# Nanobody swaps against an MpsC domain-containing protein

The target was the Na+-translocating membrane potential-generating system MpsC domain-containing protein from Clostridia.

Target sequence: MKHLRKRICKIIDELVNYMLSIEATNINVNIENKADHYIITIKSDYSEEKYKRIEKLMRALTSPKTEEIEEYYWELTGESDTDTELYLVGMMVDKSEISIVDNMLELKLYKCK

Starting nanobody, numbered sequentially along the chain: QVQLVESGGGSVQAGGSLRLSCAASGNKVRPLYMGWFRQGPGKEREGVASINTVDGSTYYTDSVKGRFTISQDNAKNTIYLQMNSLKPEDTAMYFCAGARILSNEQGGFEGFDYWGRGTQVTVSS

Here is the predicted structure of the unmutated complex.
Amino acid sequence: MKHLRKRICKIIDELVNYMLSIEATNINVNIENKADHYIITIKSDYSEEKYKRIEKLMRALTSPKTEEIEEYYWELTGESDTDTELYLVGMMVDKSEISIVDNMLELKLYKCK
Amino acid sequence: QVQLVESGGGSVQAGGSLRLSCAASGNKVRPLYMGWFRQGPGKEREGVASINTVDGSTYYTDSVKGRFTISQDNAKNTIYLQMNSLKPEDTAMYFCAGARILSNEQGGFEGFDYWGRGTQVTVSS
């Protein structure tokens, strides 16, 4: 429990860094502290030319937390920190909901206390 | 708002094939999870096949496995249903469906919000 606050901040840091790295121009972050969980909502624009980078993010957040994730960590030694950090974020959240409206990405992430 | 428009329905003899298409259009929502449902005469609507348009993973109801294949265009605005070895019990109105939200807990035939008006498939003996 004493590390939960730092994990919430880490999740936000990594996701905002990712969106900035693909030249997002408007990122909105909202945090709801509920009785038994946190809800982190990130809304961001993206240009259509970056859609493949958005797909990578979506795959990381919706991937099974199994041997495939372990295999990626092992294979990603020496690769981009960005890819590794996205999969770590996916492992730290309990539920992810993703939608795209008018080329605005909305991520809603749930983290149990 | 998203509009889903099905095409490719028609009449065919048992053993035949049909290919359904569903184009998603609109300027508001990009459906990330899409699928096909059907409703036969006097029956409840049932899921047939679904696809995660982000990673390409697919799901099929047991009665169509090996005969039907769901696929998507590289542009990711159109899905298809290739229906082979058709049987009279496949006779139904076929509906394209889309989900507003992609979730790491989503799968199968749940969570669909947008529906096309359907295309009729009739399989005669």

All structures here were modeled, and every effect on binding is a prediction drawn from them, not a measurement.

## R30Y+S103D

Against the starting design, R30Y+S103D likely lost on binding by a wide margin. In CDR1, R30 had formed a salt bridge with target E48, packed against target Y51 and I100, and made a backbone hydrogen bond to I100. Tyrosine kept only the I100 packing. In CDR3, D103 gave up serine's hydrogen bond to the target S96 backbone and put a negative charge beside target E97, probably a repulsive pairing. Binder L32, D55 and E105 also lost contacts.

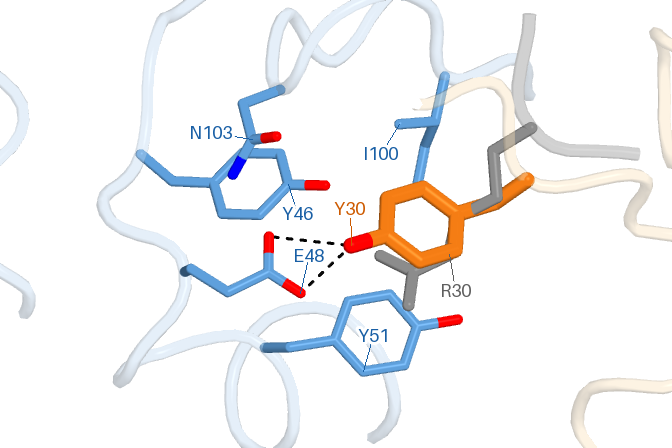
R30Y, with the old side chain in gray, the new one in orange, and target residues including E48, Y51 and I100 in blue. These views use one predicted model apiece and draw its polar contacts as dashes; the text counts only contacts that most of the models share.

## R30K+S57R

Scoring placed R30K+S57R above the starting design in predicted binding. Lysine lost the salt bridge to target E48 but preserved the backbone bond to target I100 and the packing on Y51 and I100. In CDR2, S57 had made no steady contact, whereas the longer arginine reached the target T62 backbone and lay against P64. That reach may have helped, though the swaps were not separated, and binder L32 slipped off target I98. This became the best design so far, and both swaps were carried forward.

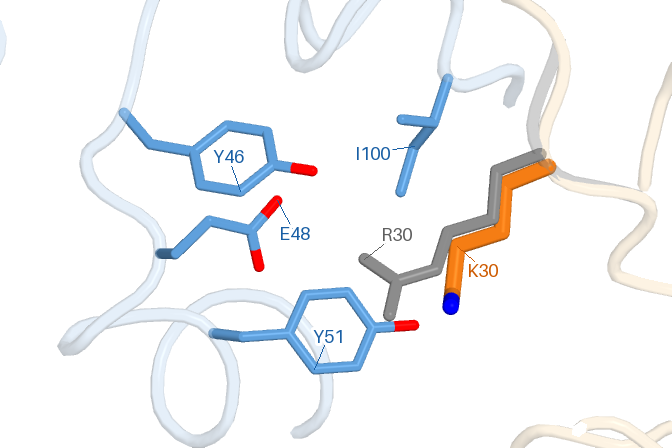
R30K beside target Y46, E48, Y51 and I100.

## V54S+L102N

The V54S+L102N mutant was predicted to be a much weaker binder than the best design so far. V54 in CDR2 had rested on target M58, while L102 in CDR3 had packed against target T62 and bonded to the I98 backbone. The mutant could not be placed reliably on the target. Both swaps made a hydrophobic side chain polar, which probably suited this face of the target helix poorly.

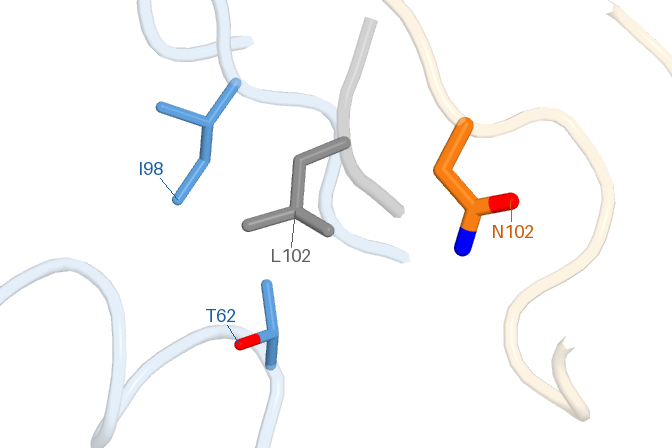
L102N laid onto the earlier design's pose, near target T62 and I98.

## L32S+D55L+R100Y+S103P

With L32S+D55L+R100Y+S103P, predicted affinity fell sharply. Binder L32 had covered target M58 and I100, D55 had lain against target R59, R100 had grazed target I98 and S99, and S103 had bonded to the target S96 backbone. No convincing complex emerged. Serine offers little hydrophobic surface and proline constrains a loop, but no single swap could be blamed.

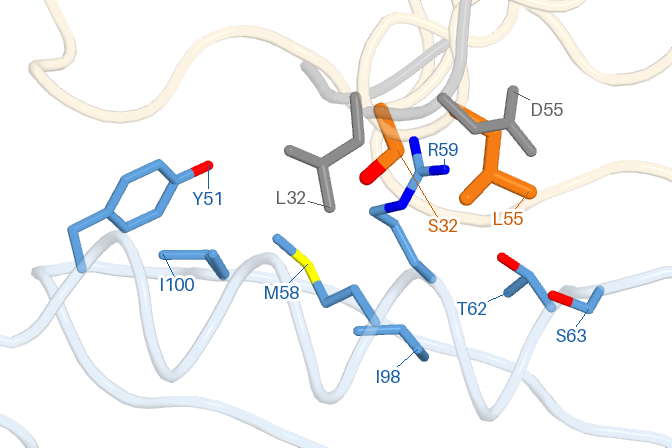
D55L and L32S laid onto the earlier design's pose, near target M58, R59 and I100.

## N52K+R100S+L102F+N104M

Against the best design so far, N52K+R100S+L102F+N104M likely lost heavily on binding. Binder N52 and R100 had only brushed the target, but L102 had sat against target T62, and N104 had packed on target T62, K95 and S96 while bonding to the D94 and S96 backbone. The new binding mode was uncertain. Methionine cannot reproduce the hydrogen bonds of an amide, one plausible cost among several.

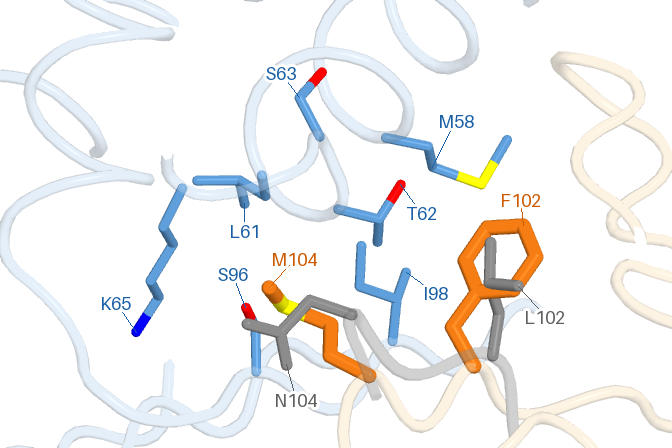
N104M and L102F near target M58, T62, S96 and I98.

## L32F+E105R

L32F+E105R ranked below the best design so far in predicted binding. F32 retained leucine's contacts with target M58 and I100 and added S99. R105 stayed against target K95, as glutamate had, and bonded to the D94 backbone. Binder V54 and L102 gained contacts too, but K30 lost its hold on target Y51 and I100, backbone bond included. The larger ring may have displaced CDR1, and a positive charge beside target K95 may also have hurt.

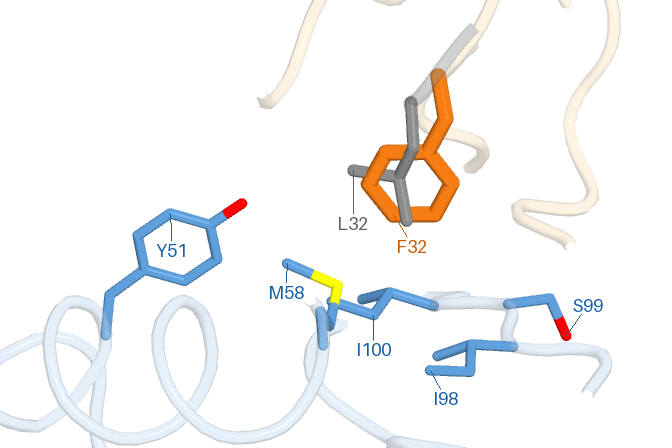
L32F among target Y51, M58, I98, S99 and I100.

## N27G+R57K+L102V+N104D

The N27G+R57K+L102V+N104D mutant was expected to bind far more weakly than the best design so far. G27 lost a faint contact with target D102, and K57 lost the bond to target T62 and only skimmed P64. The shorter V102 kept its backbone bond to target I98 but no longer packed on T62. D104 held on to target S96 but lost the bond to the D94 backbone, probably because aspartate lacks asparagine's side-chain donor. These losses may have added up.

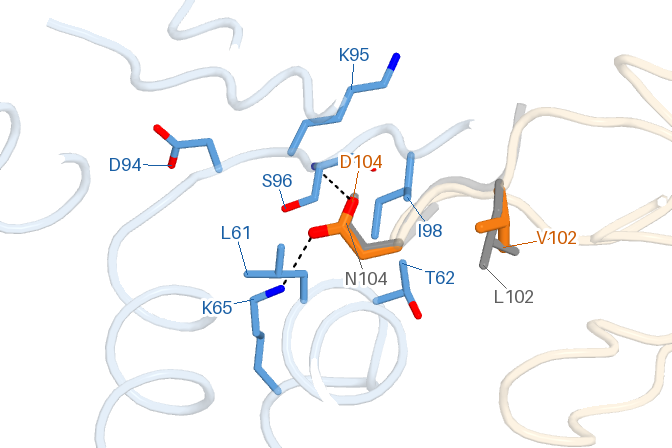
N104D and L102V with target T62, D94, K95, S96 and I98.

## L102W+E105Y

With L102W+E105Y, modeled affinity dropped steeply. W102 kept leucine's contacts and added packing on target I98, while Y105 lay against target K95 as before. Elsewhere, binder L32 shifted from target I100 to I98, and D55 left target R59. These modest changes did not explain so large a drop, although tryptophan's bulk and the lost negative charge near K95 were both candidates.

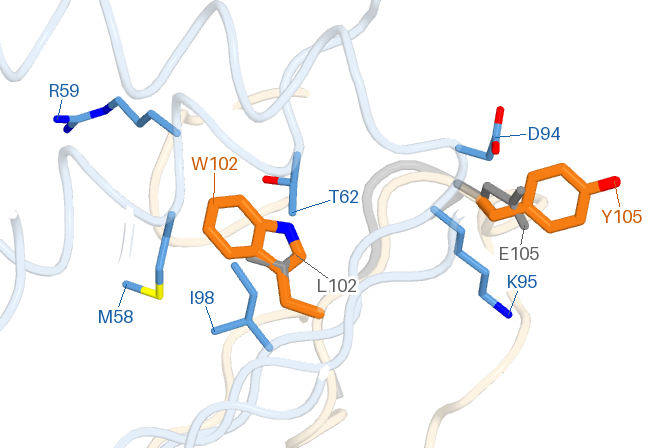
L102W and E105Y near target T62, K95 and I98.

## M34R+D55S

Against the best design so far, M34R+D55S likely tied on binding. Binder position 34 made no steady target contact as either residue. S55 gave up aspartate's packing on target R59, and binder R57 let go of target T62 and P64. The tie suggested that these CDR2 contacts were dispensable, unless R34 compensated indirectly. Neither swap was kept from this mutant.

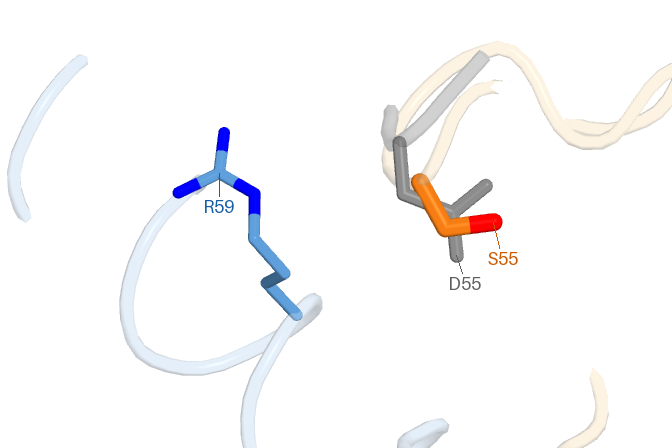
D55S beside target R59.

## K30F+N104F

Scoring put K30F+N104F far below the best design so far in predicted binding. K30 had held CDR1 against target Y51 and I100, and N104 had tied CDR3 to target D94 and S96. With phenylalanine at both positions, no dependable pose was found. A rigid ring offers neither lysine's flexibility nor asparagine's hydrogen bonding, so both loops may have lost their footing.

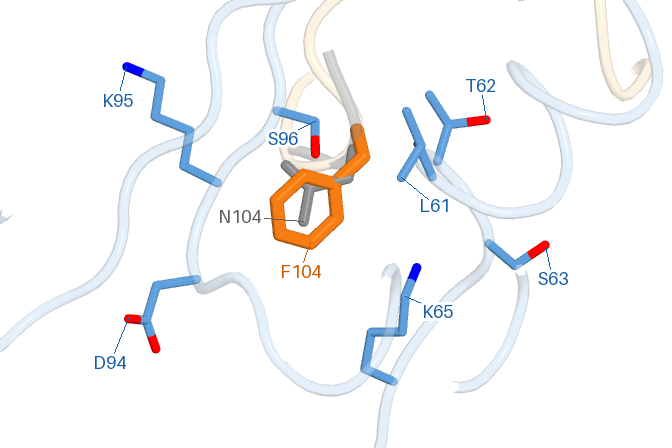
N104F near target T62, D94, K95 and S96.

## L102I+N104Q

The L102I+N104Q mutant was a weaker predicted binder than the best design so far. Isoleucine preserved leucine's contacts with target T62 and I98. The longer Q104 reached the target L61 backbone and still bonded to S96, but lost the D94 bond and the backbone-to-backbone pairing with S96. Binder S103 traded its S96 bond for packing on target E97, E105 left target K95, and L32 picked up target S99. The extra methylene may have pushed CDR3 out of step with the strand.

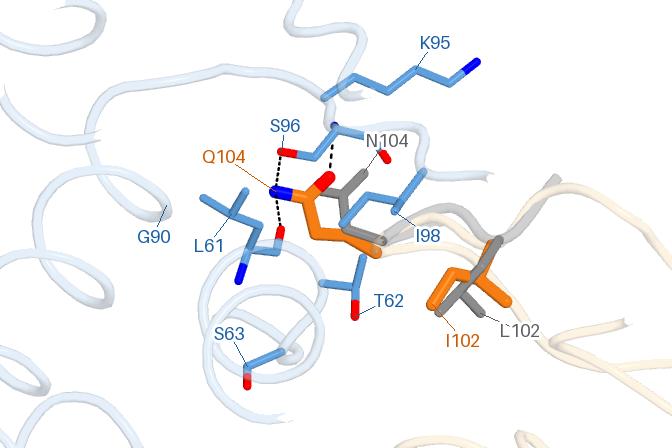
N104Q and L102I with target L61, T62, K95, S96 and I98.

## K30Q+I101E+L102N+S103D

With K30Q+I101E+L102N+S103D, computed affinity fell a long way, and the model settled on no trustworthy arrangement. K30 had contacted target Y51 and I100, while binder residues 101 to 103 had run along target S96, E97 and I98. Since I101 had packed directly on target E97, the two new carboxylates would probably crowd that acid. Asparagine also removed leucine's hydrophobic surface.

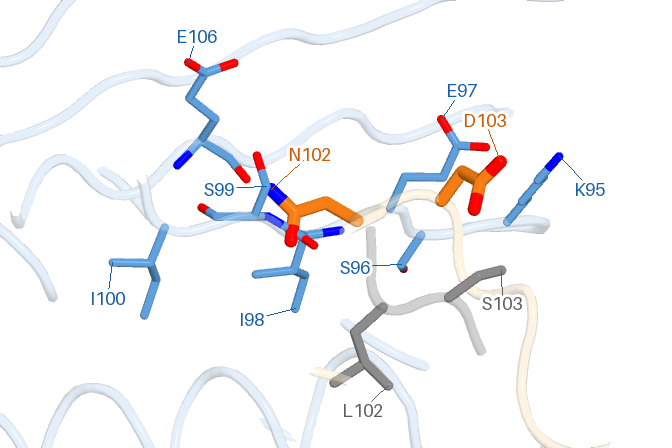
S103D and L102N laid onto the earlier design's pose, along target S96, E97 and I98.

## R57P+S103T

Against the best design so far, R57P+S103T likely lost on binding. P57 made none of arginine's contacts with target T62 and P64. T103 kept the bond to the target S96 backbone, and binder L32 regained target I98. The R57 contacts had disappeared in M34R+D55S without a net penalty, so proline's constraint on CDR2 or threonine's branching may have mattered more.

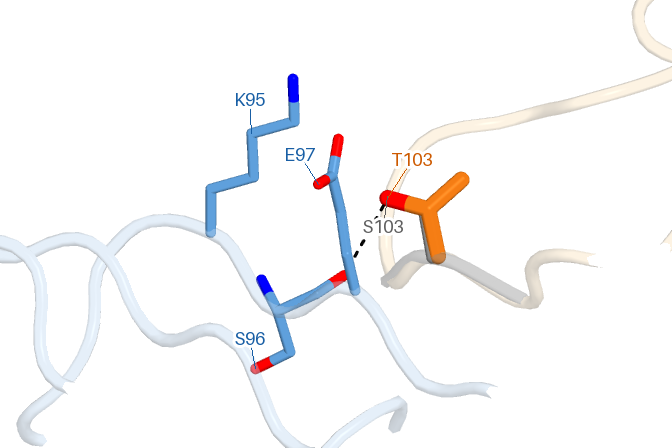
S103T beside target K95, S96 and E97.

## R57Y+L102H+S103A+N104Y

R57Y+L102H+S103A+N104Y came out far below the best design so far in predicted binding. The swaps replaced the arginine that reached target T62 and P64, along with three consecutive CDR3 residues that gripped target D94, S96 and I98. The resulting pose was too uncertain to interpret. Losing the serine hydroxyl and asparagine amide while adding rings plausibly disrupted the fit along the strand.

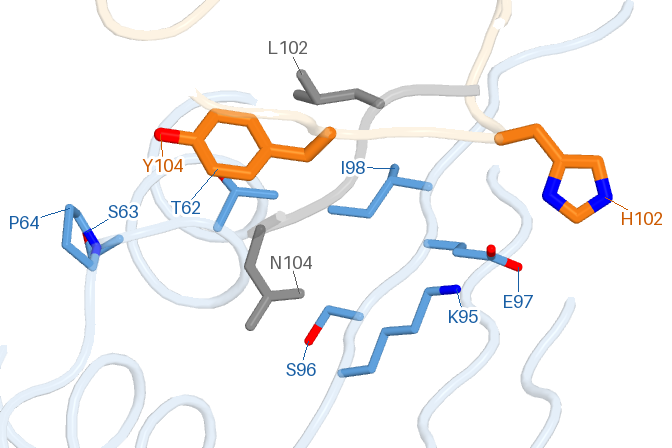
N104Y and L102H laid onto the earlier design's pose, near target T62, K95, S96 and I98.

## K30M+L32T

The K30M+L32T mutant was predicted to bind much less well than the best design so far. M30 kept none of lysine's contacts with target Y51 and I100. The smaller, more polar T32 left target I100 and only grazed M58. Binder K28 also came away from target D102. Much of CDR1 seemed to have loosened, and new packing by binder V29 on target Y51 and L102 on target M58 apparently did not compensate.

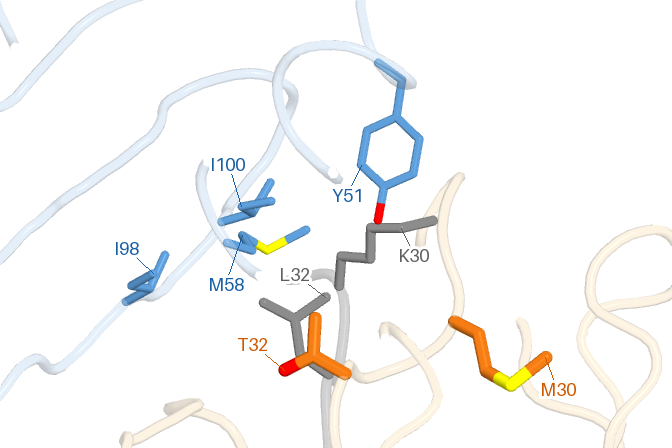
L32T and K30M near target Y51, M58, I98 and I100.

## L102N+S103E

With L102N+S103E, expected affinity declined severely, and no credible docking was obtained. L102 had packed on target T62, and S103 had bonded to the target S96 backbone. Like K30Q+I101E+L102N+S103D, this mutant combined a polar residue at 102 with an acid that would sit near target E97. Either feature could have been responsible.

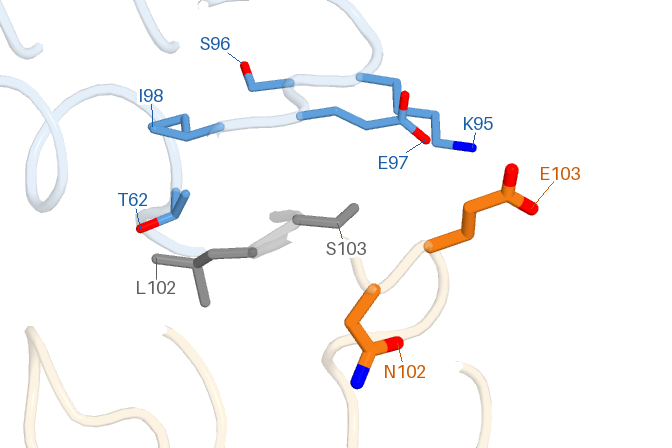
L102N and S103E laid onto the earlier design's pose, near target T62, S96, E97 and I98.

## P31I+M34R+R100H+G107T

Against the best design so far, P31I+M34R+R100H+G107T likely won on binding. Binder positions 31, 34 and 107 made no steady target contact before or after, and H100 brushed target I98 and S99 just as arginine had. Binder L32 even lost its packing on target I100. The contacts therefore did not explain the gain, although replacing a proline and a glycine could have changed the preferred shapes of CDR1 and CDR3. All four swaps were carried forward in the new best design so far.

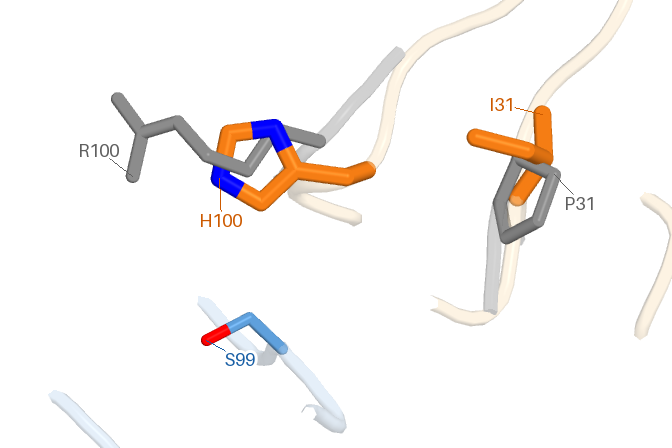
R100H and P31I, with target S99.

## I101V+L102I

Scoring placed I101V+L102I about level with the new best design so far in predicted binding. V101 still packed on target E97. I102 kept the packing on target T62 and the backbone bond to I98, and also touched M58. Both positions seemed to tolerate these similar aliphatic side chains, which hinted that glutamine had been the costlier part of L102I+N104Q. The swaps were not retained.

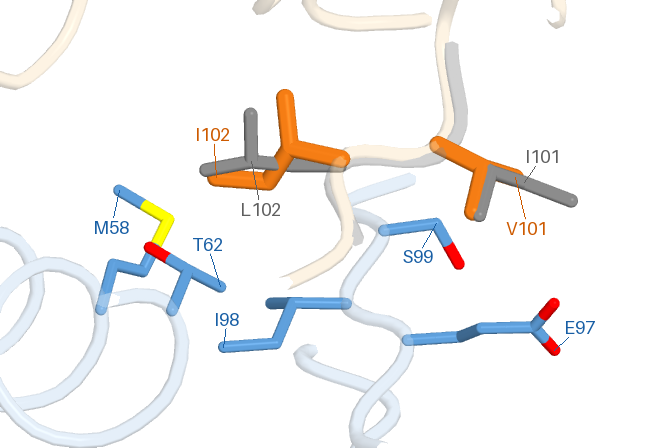
L102I and I101V with target M58, T62, E97 and I98.

## K28R+R57I

The K28R+R57I mutant was essentially no different from the best design so far in predicted binding. In CDR1, R28 kept lysine's backbone bond and packing with target D102 and added a salt bridge to it. I57 lost arginine's contacts with target T62 and P64. The effects may have cancelled, or both may have been small, and neither swap was kept.

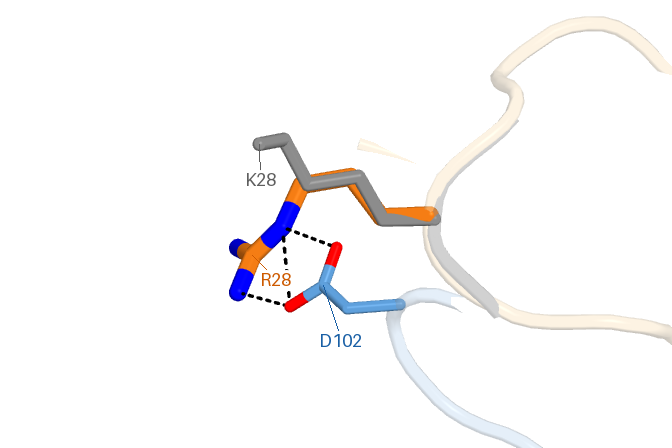
K28R beside target D102.

## The final design and what the target wants

The best design overall carried R30K+P31I+M34R+S57R+R100H+G107T. It had a confidently modeled interface and was predicted to bind far better than the start.

Final sequence: QVQLVESGGGSVQAGGSLRLSCAASGNKVKILYRGWFRQGPGKEREGVASINTVDGRTYYTDSVKGRFTISQDNAKNTIYLQMNSLKPEDTAMYFCAGAHILSNEQTGFEGFDYWGRGTQVTVSS

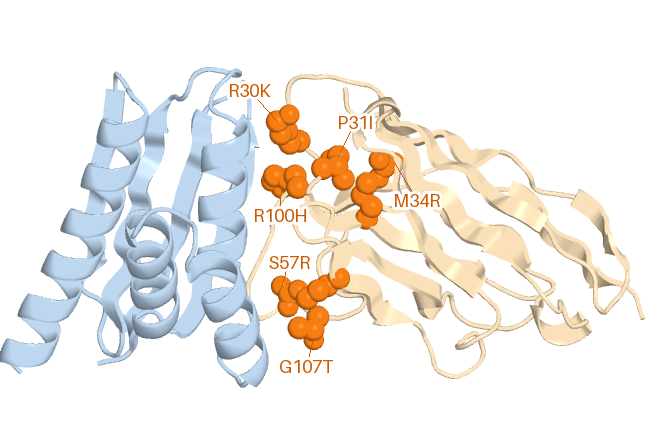
The whole final complex, with the target in pale blue, the binder in pale orange and side chains that differ from the start as orange spheres.

The predictions favored a binder that followed the target backbone from D94 to D102 while covering the neighboring helix. In CDR3, that meant isoleucine or valine at 101 against target E97, leucine or isoleucine at 102 against T62, a small serine at 103 bonding to S96, and asparagine at 104 bonding to D94 and S96. Binder E105 lay against target K95.

In CDR1, they favored lysine or arginine at 28 beside target D102, a long, flexible basic residue at 30 across Y51 and I100, and leucine at 32 on M58. The salt bridge to target E48 was not required. In CDR2, V54 covered target E55 and M58, while the contacts of D55 and R57 appeared more negotiable. Positions with little target contact were also worth varying.

The predictions disfavored acids near target E97, aromatic or polar residues at binder 102, uncharged residues at 30, and every replacement tried at 32, 103 and 104. Because the swaps always came in groups, these preferences are inferences from recurring patterns. Extra contacts alone did not improve predicted binding, and mutants that broke the backbone pairing with the target strand consistently fared worse.